Scientist: What surface of the target does this binder cover?

Colleague: Mostly a helical face, where hydrophobic side chains lie among charged ones, plus neighbouring strands and loops. The target is an archaeal ArnR1-like winged helix-turn-helix domain-containing protein. All structures and binding effects here are computed, not measured.

Scientist: The binder is an antibody Fv, with its heavy chain (HC) and light chain (LC) each numbered sequentially.

Target: MVKDYRSKTKIIADILESINQQGHAKPTKILLDANLSYDRLVKYLDMLVEKKLVERVENSETMYVLTEKGLEFLMEYKRFERFAAAFGLRL

Starting design: VH: EVQLVQSGAEVKKPGSSVKVSCKASGGTFRKYSTSWVRQAPGQGLEWMGVILPIFRVTNYAQKFQGRVTITADESTSTAYMELSSLRSEDTAVYYCARLDIPLDLGPSWGQGTLVTVSS VL: NFMLTQPHSVSESPGKTVTISCTRSSGSIRDGEVQWYQQRPGSAPTTVIYEDSKRASGVPDRFSGSIDSSSNSASLTISGLKTEDEADYYCQSSDKTGLNRVFGGGTKLTVL

Take LC T97F/G98Y/R101F. LC Thr97 rests against target Leu31 and shares a backbone hydrogen bond with target Tyr38, while LC Gly98 and Arg101 make no steady contact. Is this mutant predicted to bind worse?

Colleague: Yes, it is predicted to bind worse. No reliable pose emerges, so I can only suggest that three aromatic rings overcrowd this loop.

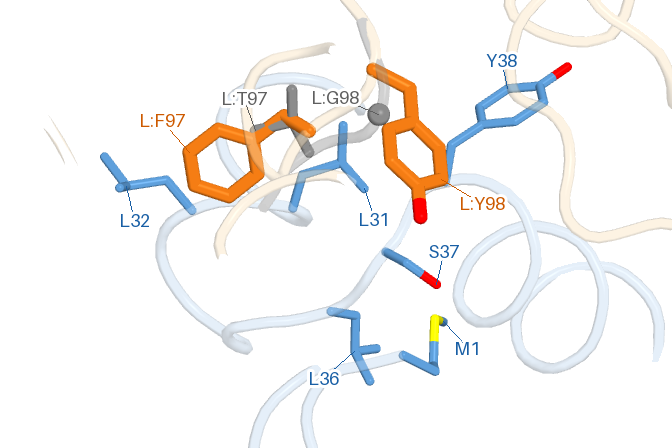
LC T97F/G98Y near target Leu31, Ser37 and Tyr38, with old side chains gray, new ones orange and target residues blue. In every panel, a dashed line is a polar contact in that particular model; a bond that most other predictions lack is treated as absent in the text.

Scientist: Hypothetically, would HC K31S/S33R/L52I make predicted binding worse or better? HC Lys31 forms a salt bridge with target Asp46, and target Tyr38 meets HC Leu52 and, faintly, HC Ser33.

Colleague: Worse, by prediction, with the new contacts uncertain. Losing the salt bridge or putting a long arginine beside the tyrosine could be responsible.

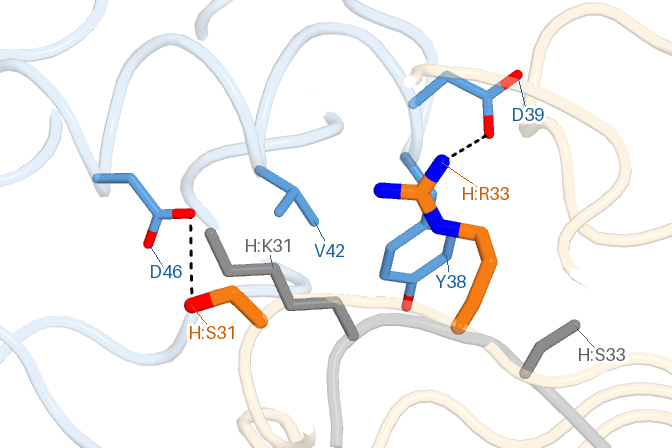
HC K31S/S33R near target Tyr38 and Asp46.

Scientist: What is the verdict on HC S33E/F55I? HC Ser33 grazes target Tyr38, and HC Phe55 nestles among target Pro27, Tyr38, Leu41, Val42, Leu45 and Tyr64.

Colleague: Detrimental to predicted binding, with no dependable pose. Isoleucine may fill that hydrophobic patch less fully than a ring, and glutamate brings a charge nearby.

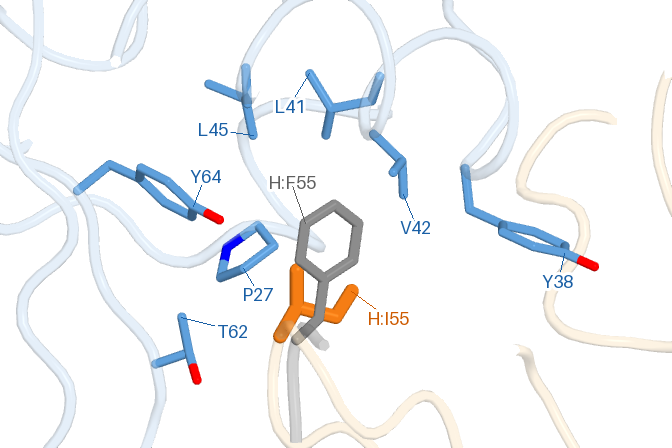
HC F55I laid onto the earlier pose, among target Pro27, Leu41, Val42 and Tyr64.

Scientist: HC K31S/L52I with LC R101H alters the partners of target Asp46 and Tyr38, plus an arginine without steady contact. Is it modelled as tighter or looser than the best design so far?

Colleague: Looser, as modelled, and its geometry is unresolved. The HC pair loses here even without S33R, though I cannot single out a cause.

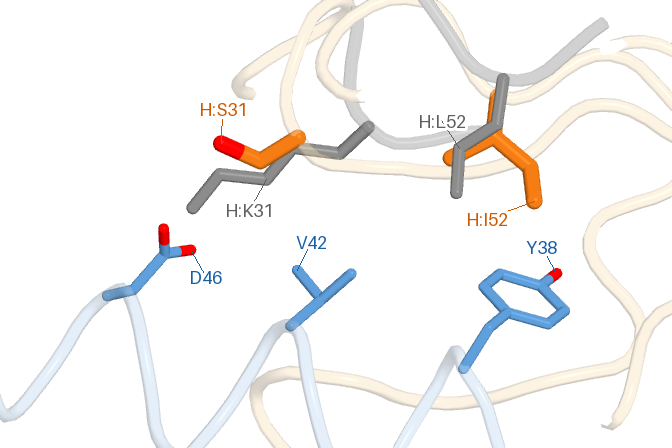
HC K31S/L52I near target Tyr38, Val42 and Asp46.

Scientist: Is HC R30K/F55S/I101L expected to bind worse? HC Arg30 pairs with target Glu58, HC Phe55 fills the hydrophobic patch, and HC Ile101 brushes target Asp39.

Colleague: Yes, far worse in the prediction, which finds no convincing placement. A small polar serine probably leaves much of the patch uncovered, though the other changes may contribute.

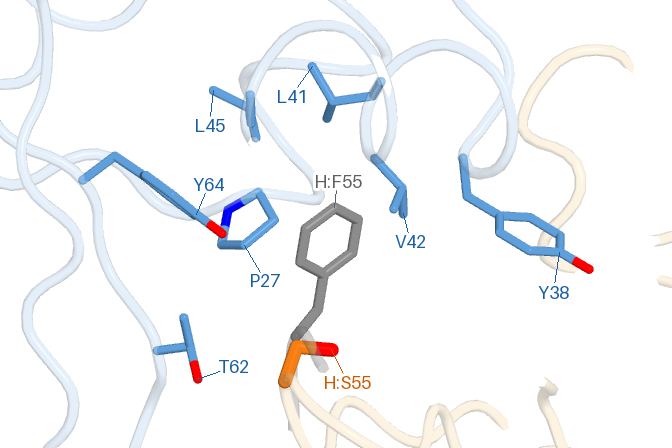
HC F55S laid onto the earlier pose, facing target Leu41, Leu45 and Tyr64.

Scientist: Would HC S33W/F55V with LC L99W help or hurt? Besides the ring in the patch, it replaces HC Ser33, at the edge of target Tyr38, and LC Leu99, which leans on that tyrosine.

Colleague: It is expected to hurt greatly. The pose is uncertain, but two tryptophans might crowd the tyrosine while valine underfills the patch.

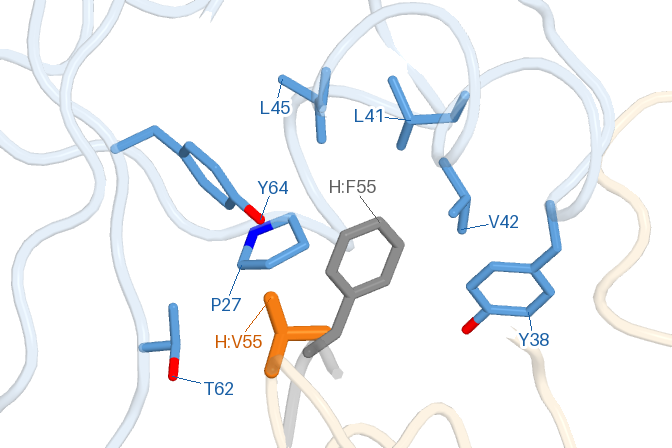
HC F55V among target Pro27, Tyr38, Val42 and Tyr64.

Scientist: Your verdict on HC I54Y/D100Y with LC T97W? HC Ile54 contacts target Val42, HC Asp100 contacts target Tyr38, and LC Thr97 holds target Leu31 and the Tyr38 backbone.

Colleague: Detrimental, as computed, so the starting design stays. There are no trustworthy new contacts, but large aromatics may not fit where the surfaces already meet.

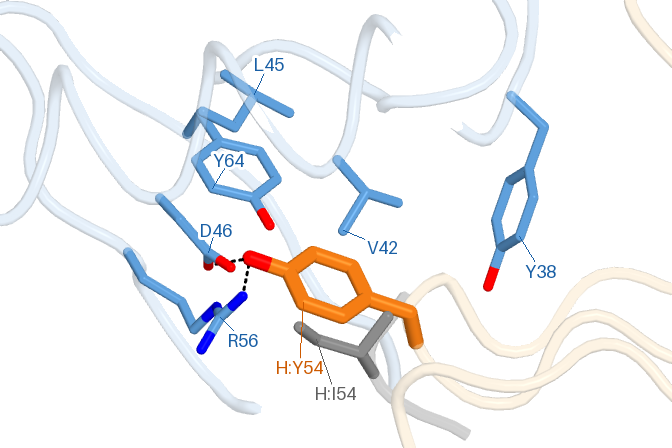
HC I54Y near target Val42, Leu45 and Arg56.

Scientist: Is HC L52I with LC K96R predicted to be tighter or looser than the best design so far? HC Leu52 lies against target Tyr38, and LC Lys96 skims target Asn35, Leu36 and Ser37.

Colleague: Much tighter, by prediction, and both changes carry forward. HC Ile52 keeps the tyrosine contact, LC Arg96 adds a faint touch on target Val2, and HC Arg56 now lies against target Glu61. These modest differences hardly explain so large a gain. Since L52I also appears in two losing mutants, the accompanying changes seem to matter.

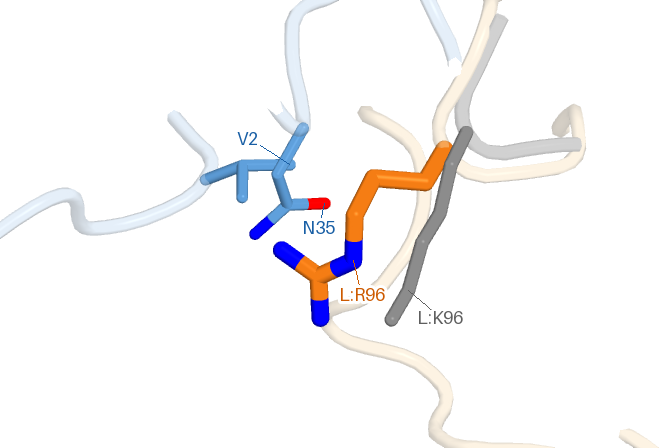
LC K96R near target Val2 and Asn35.

Scientist: Is HC F55Y with LC T97S/L99Y expected to bind worse? HC Phe55 still occupies the patch, LC Thr97 holds target Leu31 and Tyr38, and LC Leu99 now just reaches target Leu31.

Colleague: Yes, predicted binding is far worse, with no settled pose. Burying a hydroxyl in the patch may be costly, and serine lacks threonine's methyl group for packing.

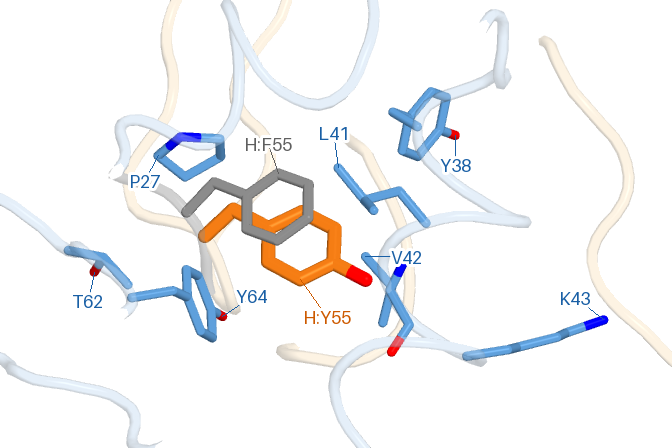
HC F55Y laid onto the earlier pose, beside target Pro27, Leu41 and Tyr64.

Scientist: Hypothetically, is HC K31S/I54V with LC R101A worse or better? HC Lys31 bridges to target Asp46, HC Ile54 meets target Arg56 and makes a backbone hydrogen bond to target Thr62, and LC Arg101 grazes target Tyr38.

Colleague: Far better, as modelled, making it the best design so far. HC Ser31 hydrogen-bonds to target Asp46, HC Val54 keeps the isoleucine's contacts and adds target Val42, and LC Ala101 has no steady contact. Meanwhile, HC Ile101 gains packing against target Tyr38, Asp39 and Val42. The three smaller side chains may together let the loops sit closer.

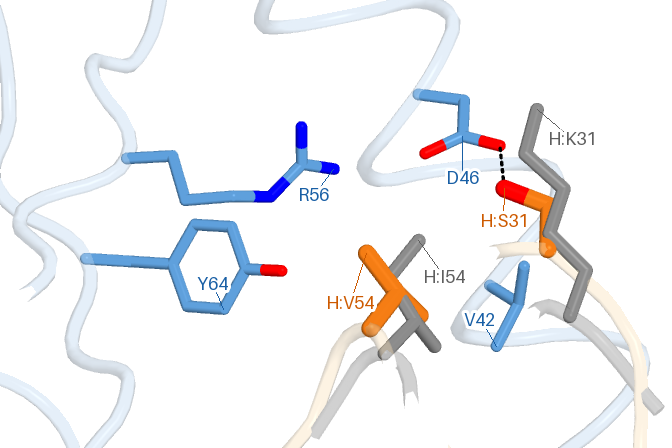
HC K31S/I54V near target Val42, Asp46 and Arg56.

Scientist: What is the verdict on HC I52F/F55Y/I101W? It replaces the ring in the patch and two isoleucines on target Tyr38, with HC Ile101 also covering target Asp39, Val42 and Lys43.

Colleague: Strongly detrimental in the prediction. The arrangement is unclear, but enlarging three closely packed residues plausibly spoils the fit.

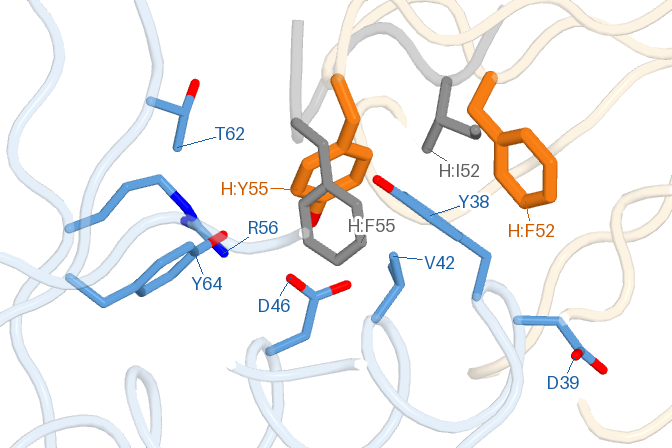
HC I52F/F55Y near target Tyr38, Val42 and Tyr64.

Scientist: Is HC S33R/V54I computed to be tighter or looser? HC Ser33 now presses against target Tyr38 and hydrogen-bonds to it, while HC Val54 contacts target Val42, Arg56 and Thr62.

Colleague: Much looser, as computed, without a credible pose. Arginine probably cannot reproduce serine's close hydrogen bond, and restoring isoleucine may undo some of the fit.

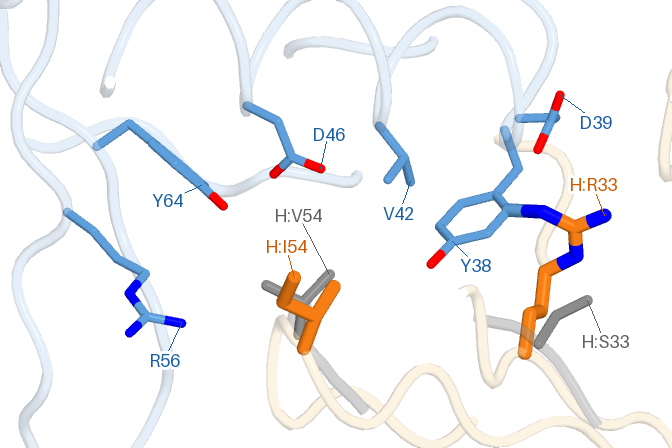
HC S33R/V54I near target Tyr38, Val42 and Arg56.

Scientist: Is HC R56A with LC R30K/G98S predicted to bind worse? HC Arg56 hydrogen-bonds to the backbone of target Asn59 and lies along target Glu61. LC Arg30 contacts target Lys3, and LC Gly98 brushes target Ser37 and Tyr38.

Colleague: Yes, it is expected to bind far worse. I have no reliable structure, but alanine cannot supply arginine's reach or side-chain hydrogen bonds, which may release that target loop.

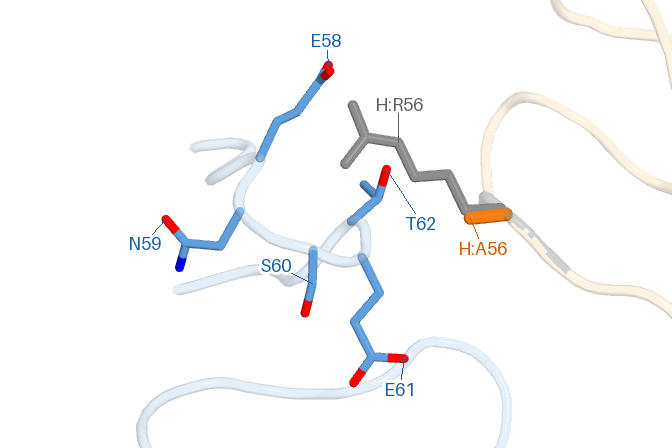
HC R56A beside target Asn59, Ser60 and Glu61.

Scientist: Would HC V50L with LC G98M make modelled binding worse or better? Both old residues only just reach target Tyr38, and the glycine also skims target Ser37.

Colleague: Worse, by prediction. Yet HC Leu50 now packs against target Tyr38, LC Met98 covers target Ser37, Tyr38 and Asp39, and LC Arg96 hydrogen-bonds to target Asn35. HC Arg30 also comes close to target Arg56, so repulsion between positive charges might offset the extra contacts.

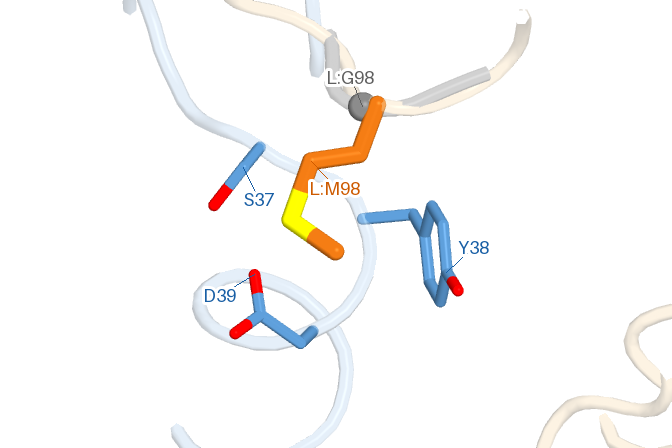
LC G98M beside target Ser37, Tyr38 and Asp39.

Scientist: Your verdict on HC I101V with LC R96G? HC Ile101 spans target Tyr38, Asp39, Val42 and Lys43, and LC Arg96 bonds backbone to backbone with target Ser37.

Colleague: Severely detrimental, as modelled. HC Val101 has no steady contact, and LC Gly96 merely grazes target Leu36. HC Ser31 loses target Asp46 and HC Val54 loses target Arg56, although HC Arg56 gains a salt bridge to target Glu58. A shorter side chain and a more flexible backbone may let the whole interface shift.

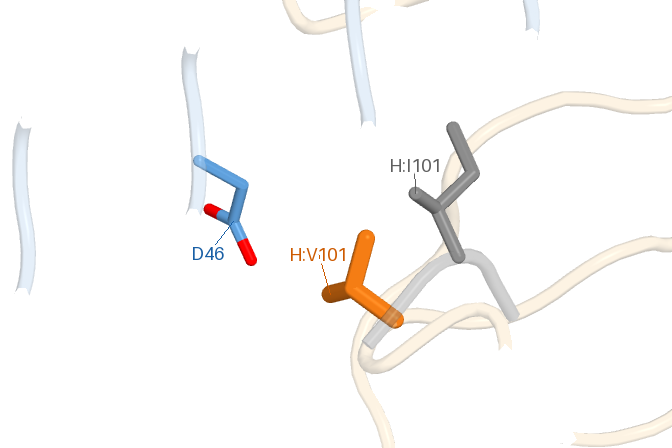
HC I101V with target Asp46, the old binder laid onto the new pose.

Scientist: Is HC S31T/F55M with LC R30N expected to be tighter or looser than the best design so far? The old residues engage target Asp46, the hydrophobic patch and target Lys3, respectively.

Colleague: Looser, in the prediction. HC Thr31 trades the hydrogen bond for packing on target Val42, and LC Asn30 only brushes the target's first three residues. HC Met55 keeps target Pro27 and Val42 but misses Leu41, Leu45 and Tyr64, and HC Val54 loses its bond to target Thr62. New packing elsewhere, on target Val2, Pro27 and Thr62, apparently cannot compensate.

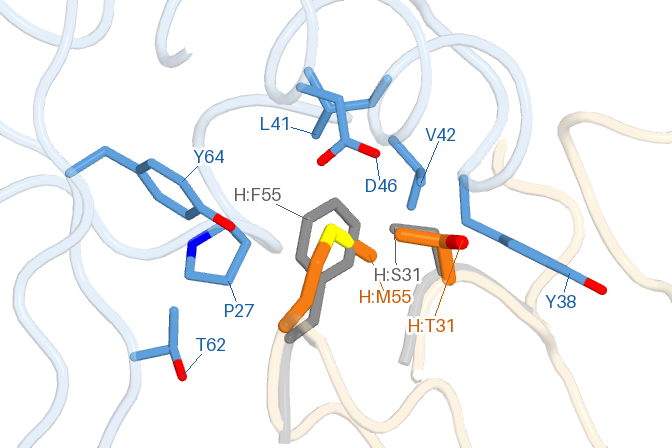
HC S31T/F55M near target Pro27, Val42, Asp46 and Tyr64.

Scientist: Is HC S33L/I52F/R56T predicted to bind worse? HC Ser33 and Ile52 both contact target Tyr38, while HC Arg56 holds target Asn59 and Glu61.

Colleague: Yes, far worse as computed, and its placement is doubtful. Leucine has no hydroxyl to offer the tyrosine, phenylalanine may crowd it, and threonine is probably too short for the loop.

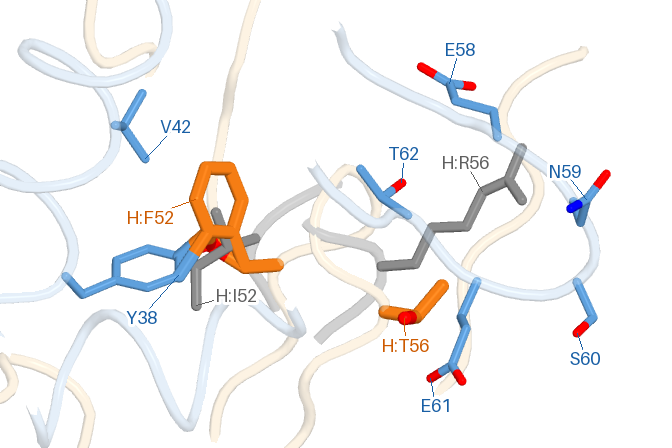
HC I52F/R56T near target Tyr38, Asn59 and Glu61.

Scientist: Hypothetically, would HC R30L/F55E be worse or better? HC Arg30 forms the salt bridge with target Glu58, and HC Phe55 covers the patch.

Colleague: Far worse, by prediction, with no clear pose. Leucine cannot form that bridge, and burying glutamate among hydrophobic residues is likely to be costly.

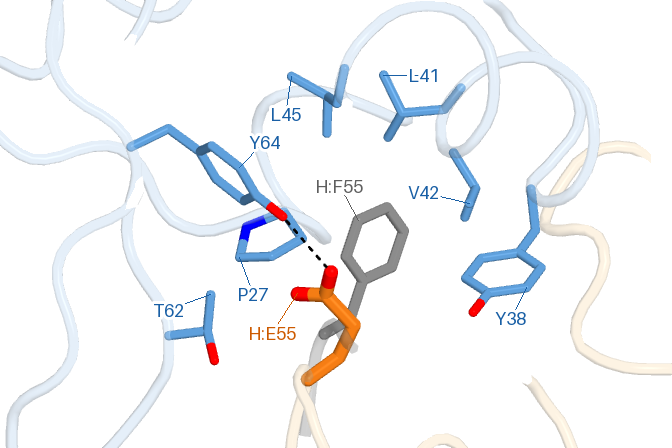
HC F55E among target Pro27, Leu41, Leu45 and Tyr64.

Scientist: Which design is best overall?

Colleague: The one carrying HC K31S/L52I/I54V and LC K96R/R101A. It is predicted to bind far better than the start, with a confidently modelled interface.

Final design: VH: EVQLVQSGAEVKKPGSSVKVSCKASGGTFRSYSTSWVRQAPGQGLEWMGVIIPVFRVTNYAQKFQGRVTITADESTSTAYMELSSLRSEDTAVYYCARLDIPLDLGPSWGQGTLVTVSS VL: NFMLTQPHSVSESPGKTVTISCTRSSGSIRDGEVQWYQQRPGSAPTTVIYEDSKRASGVPDRFSGSIDSSSNSASLTISGLKTEDEADYYCQSSDRTGLNAVFGGGTKLTVL

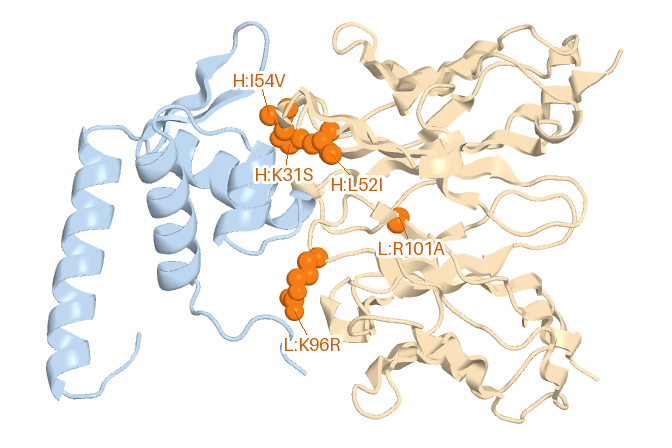
The whole final complex, with the target pale blue, the binder pale orange and side chains that differ from the start as orange spheres.

Scientist: So what does this target want from a binder?

Colleague: The predictions favor a nonpolar aromatic ring, HC Phe55, over target Pro27, Leu41, Val42, Leu45 and Tyr64. Every mutant replacing it fares worse, though always alongside other changes. Around it they favor branched hydrophobic residues: HC Ile52 on target Tyr38, HC Val54 on target Val42, HC Ile101 across both, and LC Leu99 on target Leu31 and Tyr38.

Small hydroxyl side chains suit the close polar contacts, with HC Ser31 bonding to target Asp46 and HC Ser33 to target Tyr38. LC Arg96 and Thr97 pair their backbones with target Ser37 and Tyr38. Around the edge, charged side chains link HC Arg30 to target Glu58, HC Arg56 to target Asn59 and Glu61, and LC Asp52 to target Lys3.

Since no change is tested alone, these preferences are inferences. The predictions argue against adding bulk around target Tyr38, putting polar groups in the hydrophobic patch, and shortening HC Ile101 or the arginines that contact the target.